The starting design is an antibody Fv set against a peptidase inhibitor I78 family protein from Sphingomonas, possibly just one domain of it.

Target: MMRLVTLLPLAFAAAACTPVDQAPPDAATPPSGAQCDATDVRALLGRMADAATVEEARTRAGARTVRQYVTGSALTMDFRPDRLNIETASDGTIVKVSCG

Starting design: VH: QVQLVQSGAEVKKPGSSVKVSCKASGGTFSIYRISWVRQAPGQGLEWMGWIFPSYGRTNYAQKFQGRVIITADESSNTAYMELNSLKSEDTAVYYCAKHAITVANPNDVTLNNFFDIWGQGTMVTVSS VL: DIVLTQTPLSLPVSLGDQASISCRSSQSLQLSSGENYLHWYLQKPGQSPKLLIYKASNRFSGVPDRFSGSGSGTDFTLKISRVEAEDLGVYFCSQGLPGKPITFGAGTKLELK

Predicted complex (target, then binder):
């Protein structure tokens, strides 16, 4: 029986080269217009900002996107109510969390 | 109000080790970062290293790498600093200090590299 | 490590004098954000250090307004407009650039003439 052509490897193409402001969705992404709340993200201060931790932070905040940057970086002055900002020290330690 | 209370003074012989404790009360120990800083008699302040107790992550000043071990017990809200292979030059007051956390608003929180709370200090004397 | 040089090392004063203490850094403490990661502590006789000024110019809670900090980059100053007896002790500058070892100046002893 050699005719099970699975037409279903349709697109597990990870979005390689995603913009810096977005993480790959590993969990349900909040709808557009969701509000970021960093209250539960404060517990992640001092963790290394690896991909799993950054996605955990995004999910806890209810944020649609994440902006990750090193301390002292010049940032755009825009405010996005659905974005979590994660500042890291040069060693990758999360030292600041904010919404906007 | 956060307080840091340290263990009492110790007298040690060269070649031995010392372990100083630092108990935190008041506040949220799970988000603290604790540094150890020493001061030899009549001298300045010298940073030894820090620990983030919730994760056990540490960072040591190069001068103390290999001799200092900083640990924490989150269940007792206590940080520890152990210094091995003591010499007379290690005679000092040892302080624990809490890194300041600044809150601009509930959605803007920063863990800083300056100290807002210090323990009372622990004198460690190393003499034969 | 970033070296902080304090001057003077000893500052004799009379009560009511203005006092000025300098801290110079071997590297810039100002990042692209414009913030300066230089802090000031006072250690009174027999006490632990206490925070006075953080990020060059911000007075910590409960610090009297006769204390002010200024400077940027590599050069920083702490001023006391009218010295009181409770201000006597040793003043330390400290740098806390994220991801770098924390260092201190050698201290400035503010003492009566």
């Amino acid at each position: 029986m050699m005719r099970l052509v699975t037409l279903l490897p349709l697109a597990f193409a990870a979005a390689a080269c995603t913009p810096v402001d977005q993480a790959p969705p590993d969990a349900a992404t909040p709808p557009s217009g969701a509000q970021c709340d960093a209250t539960d993200v404060r517990a992640l201060l001092g963790r290394m900002a690896d991909a799993a931790t950054v996605e955990e932070a995004r999910t806890r905040a209810g944020a649609r996107t994440v902006r990750q940057y090193v301390t002292g970086s010049a940032l755009t002055m825009d405010f996005r109510p659905d974005r979590l900002n994660i500042e890291t020290a040069s060693d990758g330690t999360i030292v600041k969390v904010s919404c906007g | 109000q956060v307080q840091l209370v340290q263990s009492g003074a110790e007298v040690k012989k060269p070649g031995s080790s010392v372990k100083v404790s630092c108990k935190a009360s008041g506040g949220t120990f799970s988000i603290y970062r604790i540094s150890w800083v020493r001061q030899a008699p009549g001298q300045g302040l010298e940073w030894m290293g820090w620990i983030f107790p919730s994760y056990g992550r540490t960072n040591y000043a190069q001068k103390f790498q290999g001799r200092v071990i900083i640990t924490a017990d989150e269940s007792s809200n206590t940080a520890y600093m152990e210094l091995n292979s003591l010499k007379s030059e290690d005679t000092a007051v040892y302080y624990c200090a809490k890194h300041a956390i600044t809150v601009a608003n509930p959605n803007d929180v920063t863990l800083n590299n300056f100290f807002d709370i210090w323990g009372q200090g622990t004198m460690v004397t190393v003499s034969s | 490590d970033i070296v902080l040089t304090q001057t003077p090392l000893s500052l004799p004063v009379s009560l009511g004098d203005q006092a000025s203490i300098s801290c110079r850094s071997s590297q810039s403490l100002q990042l692209s954000s414009g913030e300066n990661y230089l802090h000031w502590y006072l250690q009174k006789p027999g006490q632990s250090p206490k925070l006075l000024i953080y990020k060059a110019s911000n007075r910590f809670s409960g610090v009297p307004d006769r204390f002010s900090g200024s400077g940027s980059g590599t050069d920083f100053t702490l001023k006391i407009s009218r010295v009181e007896a409770e201000d006597l002790g040793v003043y330390f500058c400290s740098q806390g650039l994220p991801g770098k070892p924390i260092t201190f100046g050698a201290g400035t002893k503010l003492e009566l003439k």

Binder residues are marked HC (heavy chain) or LC (light chain), and numbering is sequential along each chain. All structures and outcomes here come from computational prediction, with no experimental check.

CDR-H3 lies along a target strand, with HC N107, V109 and L111 making backbone hydrogen bonds to target C99, V97 and V95. CDR-H2 covers the end of a helix and the following loop, target A43 to M48, while the light chain reaches target T71, G72 and A89. Each mutant is built from and compared with the working design, the best so far.

## Mutant 1: CDR-L1

LC S33 packs against target G72, and their backbones share a hydrogen bond. What happens when LC S33G removes the side chain?

Prediction: The mutant ranks about the same and is not kept. Glycine loses the packing but retains the backbone bond, so the serine side chain probably adds little.

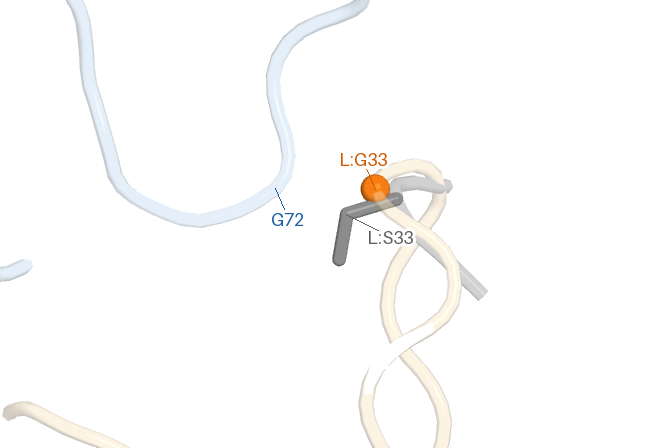
LC S33G beside target G72, with the old side chain gray, the new one orange and target residues blue. The close-ups each come from a single predicted structure, whose polar contacts are dashed; the text follows the consensus of the predictions, so the two can differ.

## Mutant 2: CDR-H3 and CDR-L1

HC V109 rests against target R42 and pairs with the V97 backbone, while LC S32 only grazes target G72. How do HC V109T and LC S32Q fare together?

Prediction: The ranking hardly moves, and the working design stands. Threonine, shaped much like valine, keeps the strand pairing, hydrogen-bonds to target R42 and touches L45. The glutamine's backbone bonds to target G72. New polar bonds must compete with water, which may explain the lack of gain.

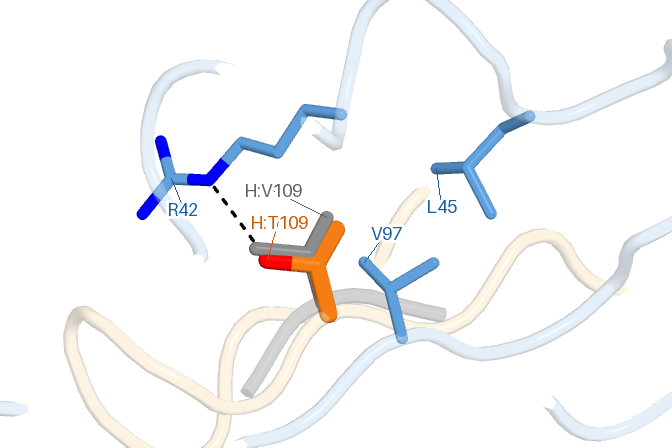
HC V109T with target R42, L45 and V97, the old binder laid onto the new pose.

## Mutant 3: CDR-H3

The backbone of HC P106 hydrogen-bonds to target R42. What does HC P106T do?

Prediction: It ranks worse and is dropped. Threonine scarcely reaches target R42, and neighboring HC N107 stops packing against target D37 and A38. Proline's ring restricts the backbone, so it may hold this loop in a useful shape.

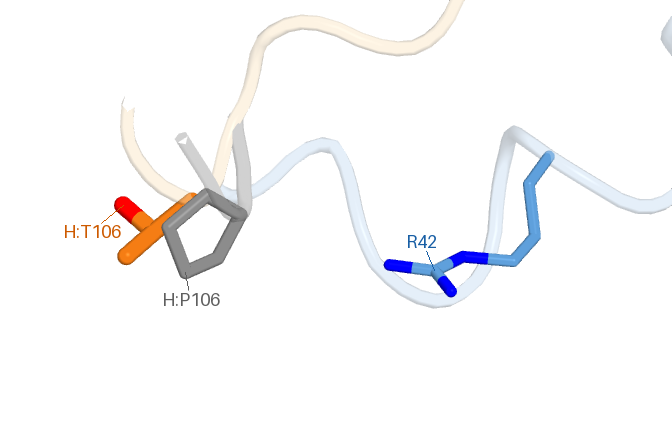
HC P106T beside target R42.

## Mutant 4: CDR-H1 and CDR-H3

HC R33 brushes target T93 and V95. HC D108 forms a salt bridge with target K96 and packs against S98. What follows when HC R33M and D108T remove both charges?

Prediction: This pair ranks better and becomes the working design. Methionine makes no steady contact, and threonine packs against target K96 and S98. HC V109 now reaches target L45 and LC S32 bonds to the S73 backbone, while HC P106 and LC S33 lose their hydrogen bonds to the target. Threonine suits strands, and losing a poorly paired arginine could also help, but neither swap can be credited alone.

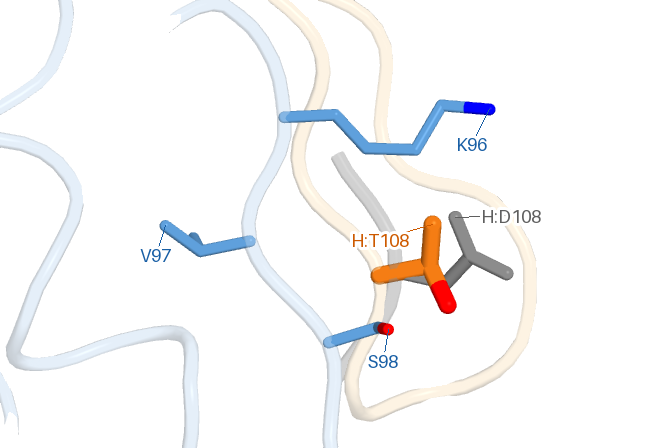
HC D108T with target K96, V97 and S98.

## Mutant 5: CDR-L3

LC P98 sits against target T71 and A89. How does an aromatic ring do here, in LC P98F?

Prediction: There is no real change in rank, so proline stays. Phenylalanine keeps target A89 and trades T71 for V95, apparently an even exchange.

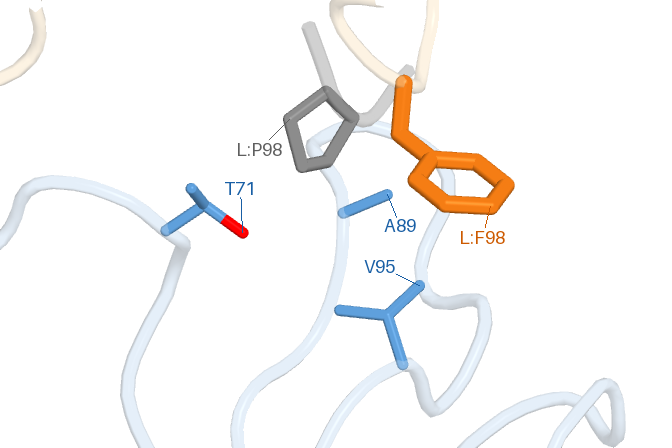
LC P98F with target T71, A89 and V95.

## Mutant 6: CDR-H3 and CDR-L3

HC T110 packs against target K96, and LC P98 against target T71 and A89. Where do HC T110N and LC P98M leave the design?

Prediction: Together they rank worse and are discarded. Asparagine still touches target K96, but HC T108 no longer does, and methionine packs only against target V95. Asparagine's weaker preference for strands or the lost light-chain packing could be responsible.

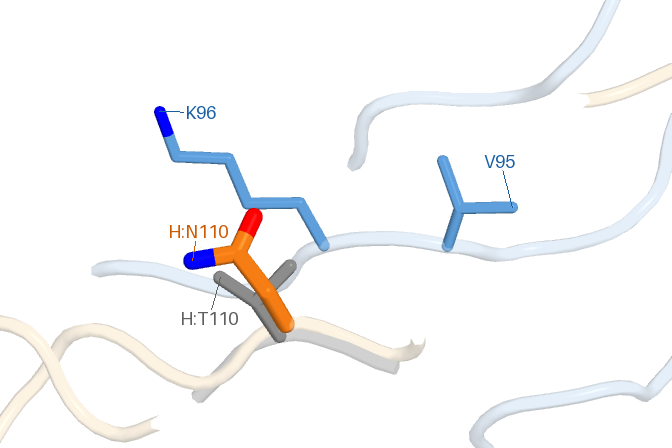
HC T110N with target V95 and K96.

## Mutant 7: CDR-H2 and CDR-H3

HC N59 has no steady target contact, while HC T108 lies against target K96 and S98. What comes of enlarging both with HC N59Q and T108Y?

Prediction: The mutant ranks far worse and is set aside. Glutamine just brushes target D91, and tyrosine keeps the packing while adding a hydrogen bond to target K96. These contacts do not explain the drop.

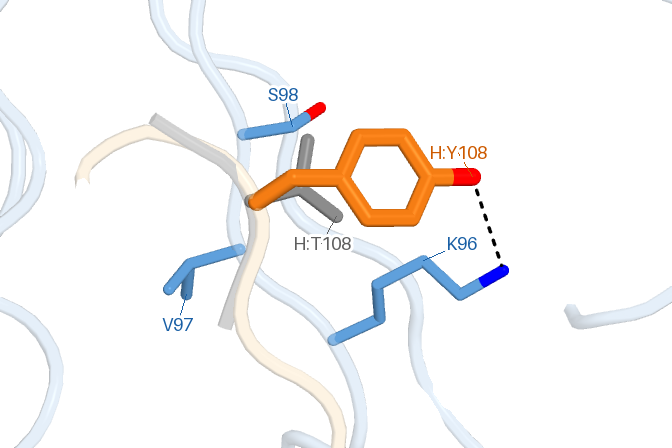
HC T108Y with target K96, V97 and S98.

## Mutant 8: CDR-H1 and CDR-H3

In the working design, HC I31 touches target R42 and A43. HC L111 packs against target L45 and V95 and pairs with the V95 backbone. What is the effect of HC I31V with L111W?

Prediction: A far worse ranking rules this pair out. Valine keeps isoleucine's contacts, and tryptophan keeps leucine's while spreading onto target G46 and T93. The large ring may crowd the site, although its effect cannot be separated from the valine's.

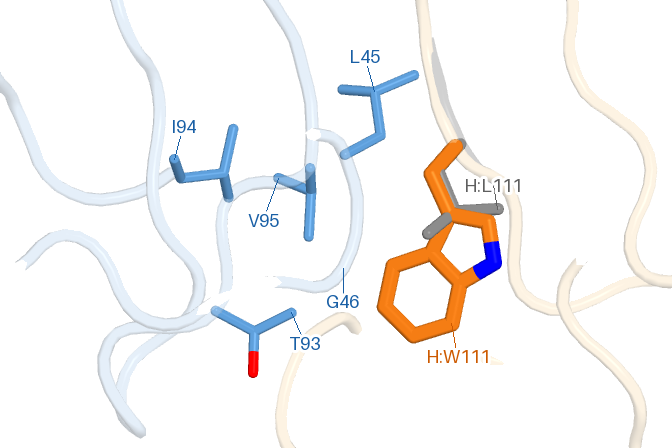
HC L111W with target L45, G46, T93, I94 and V95.

## Mutant 9: CDR-H3 and CDR-L1

HC L111 still rests on target L45 and V95, and LC L31 on target T71 and G72. How does the design respond to HC L111V and LC L31E?

Prediction: It ranks worse, so both leucines remain. Valine preserves the contacts and backbone bond, while glutamate loses target G72 and forms no salt bridge. A looser fit from the shorter valine or an unpaired charge could account for this.

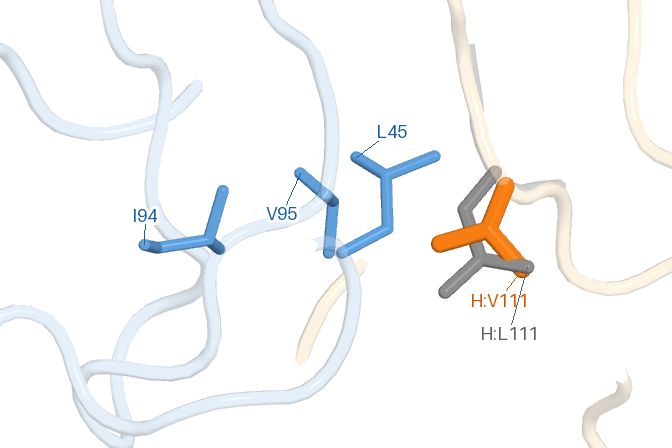
HC L111V with target L45, I94 and V95, the old binder laid onto the new pose.

## Mutant 10: CDR-H2 and CDR-L1

HC Y55 hydrogen-bonds to the target A43 backbone and packs against G46 and R47. LC E35 forms a salt bridge with target K96. What if both become nonpolar, through HC Y55I and LC E35F?

Prediction: The result ranks far worse and is not kept. Isoleucine holds only target R47, phenylalanine has no steady contact, and HC T108 slips off target K96. Losing polar partners at two separate sites is a plausible cause.

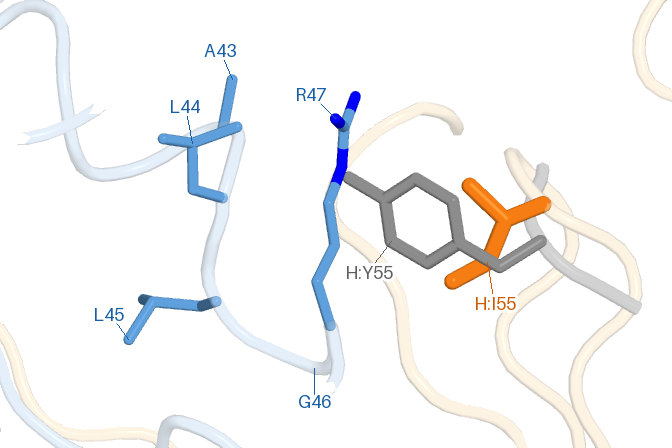
HC Y55I with target A43 through R47.

## Mutant 11: CDR-H1

HC Y32 makes no steady contact with the target. What does a negative charge do here, in HC Y32E?

Prediction: The mutant ranks better and takes over as the working design. Glutamate forms a salt bridge with R42 on the target helix, though HC I31 loses target A43. Since this is the only swap, the new charge pair is the likely reason.

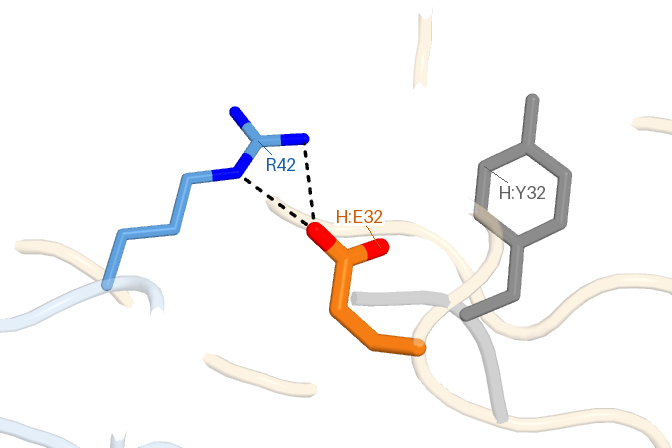
HC Y32E beside target R42.

## Mutant 12: CDR-H2 and CDR-H3

HC R57 hydrogen-bonds to target T93 and the G46 backbone, packs against M48 and now forms a salt bridge with D91. HC L111 lies on target L45 and V95. How do HC R57E and L111R play out?

Prediction: They rank far worse and are discarded. The complex cannot be modelled with confidence, so its contacts are unknown. In the earlier pose, glutamate would face acidic target D91 and arginine would meet a hydrophobic patch, and either could be disruptive.

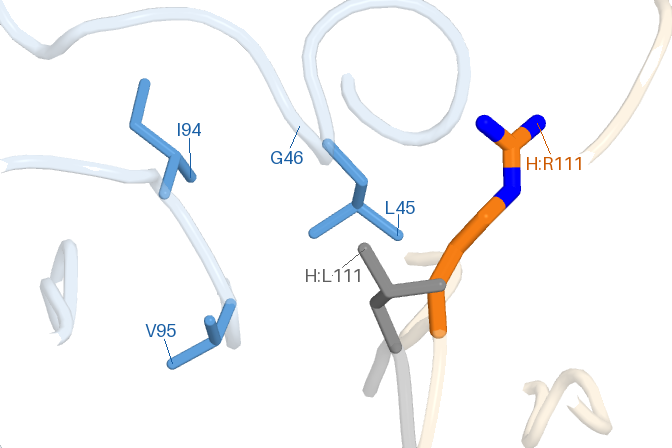
HC L111R with target L45, G46, I94 and V95, the mutant laid onto the earlier design's pose.

## Mutant 13: CDR-H2

HC F52 now packs against target G46 and T93. What happens when HC F52R replaces its ring with a long, charged side chain?

Prediction: Arginine ranks better and joins the working design. It keeps target G46 and hydrogen-bonds to the backbone of A43 and L45, while HC R57 gains a bond to the target D91 backbone. Carbonyls exposed at the end of a helix welcome a positive hydrogen-bond donor, which probably explains the gain.

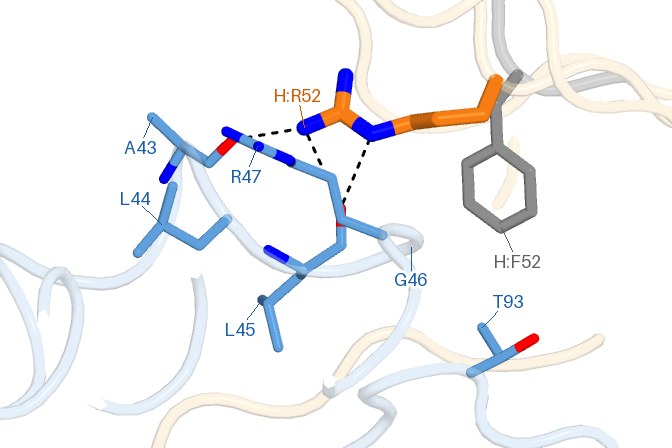
HC F52R with target A43 through R47 and T93.

## Mutant 14: CDR-H3

HC N107 packs against target D37 and C99, hydrogen-bonds to the A38 backbone and pairs with the C99 backbone. What does shortening it with HC N107S do?

Prediction: The two designs rank about level, and asparagine stays. Serine retains only the backbone bond to target C99, suggesting that the side-chain contacts matter little.

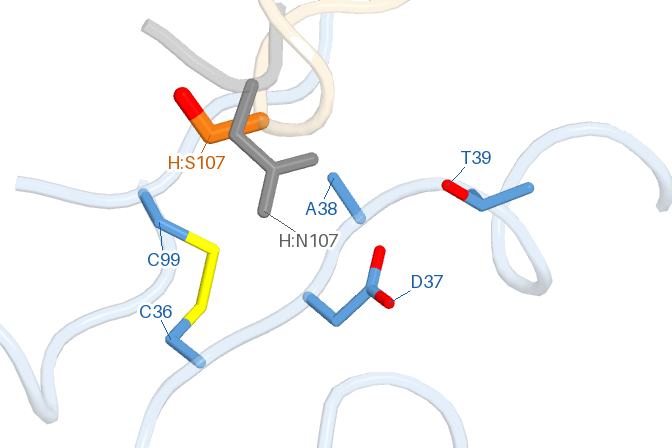
HC N107S with target C36 through T39 and C99.

## Mutant 15: CDR-H2 and CDR-H3

HC R52 bonds to the backbone of target A43 and L45 and touches G46, while HC T110 packs against target K96. How do HC R52K and T110H compare?

Prediction: The ranking is essentially unchanged, and the working design holds. Lysine makes the same bonds, apparently standing in for arginine, and histidine still touches target K96. HC N59 gains a hydrogen bond to target D91, while LC E35 loses its salt bridge with target K96.

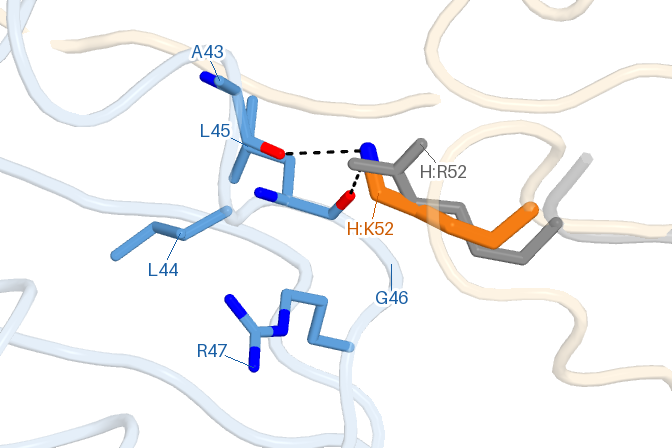
HC R52K with target A43 through R47.

## What this target wants

The best design overall is mutant 13, which carries HC Y32E, R33M, F52R and D108T and ranks far better than the start.

Final design: VH: QVQLVQSGAEVKKPGSSVKVSCKASGGTFSIEMISWVRQAPGQGLEWMGWIRPSYGRTNYAQKFQGRVIITADESSNTAYMELNSLKSEDTAVYYCAKHAITVANPNTVTLNNFFDIWGQGTMVTVSS VL: DIVLTQTPLSLPVSLGDQASISCRSSQSLQLSSGENYLHWYLQKPGQSPKLLIYKASNRFSGVPDRFSGSGSGTDFTLKISRVEAEDLGVYFCSQGLPGKPITFGAGTKLELK

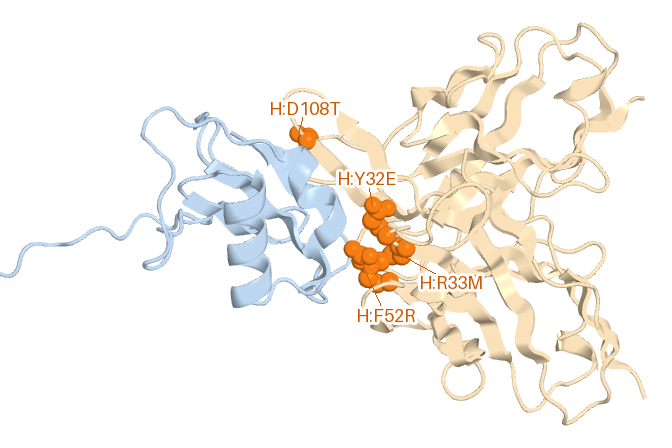
The final complex, with the target pale blue, the binder pale orange and side chains that differ from the start as orange spheres.

The predictions favor a CDR-H3 whose backbone pairs with target V95, V97 and C99 through HC 111, 109 and 107. Proline is preferred to threonine at HC 106, and a small polar residue suffices at HC 107. The best design has threonine at HC 108 and 110 beside target K96, valine at HC 109, and leucine at HC 111 against target L45.

Around that strand, they favor matched charges and hydrogen bonds. The clearest cases are glutamate at HC 32 for target R42, and arginine, or probably lysine, at HC 52 for the A43 and L45 backbone. Paired swaps also support keeping HC R57 near target D91, HC Y55 against target R47 and LC E35 near target K96. LC 33 tolerates glycine, and LC 98 phenylalanine.

The changes to avoid, all seen only in paired swaps, are a bulky ring at HC 108, a larger, smaller or charged replacement for HC L111, and an acid at HC 57 or LC 31. Extra contacts alone do not promise stronger predicted binding.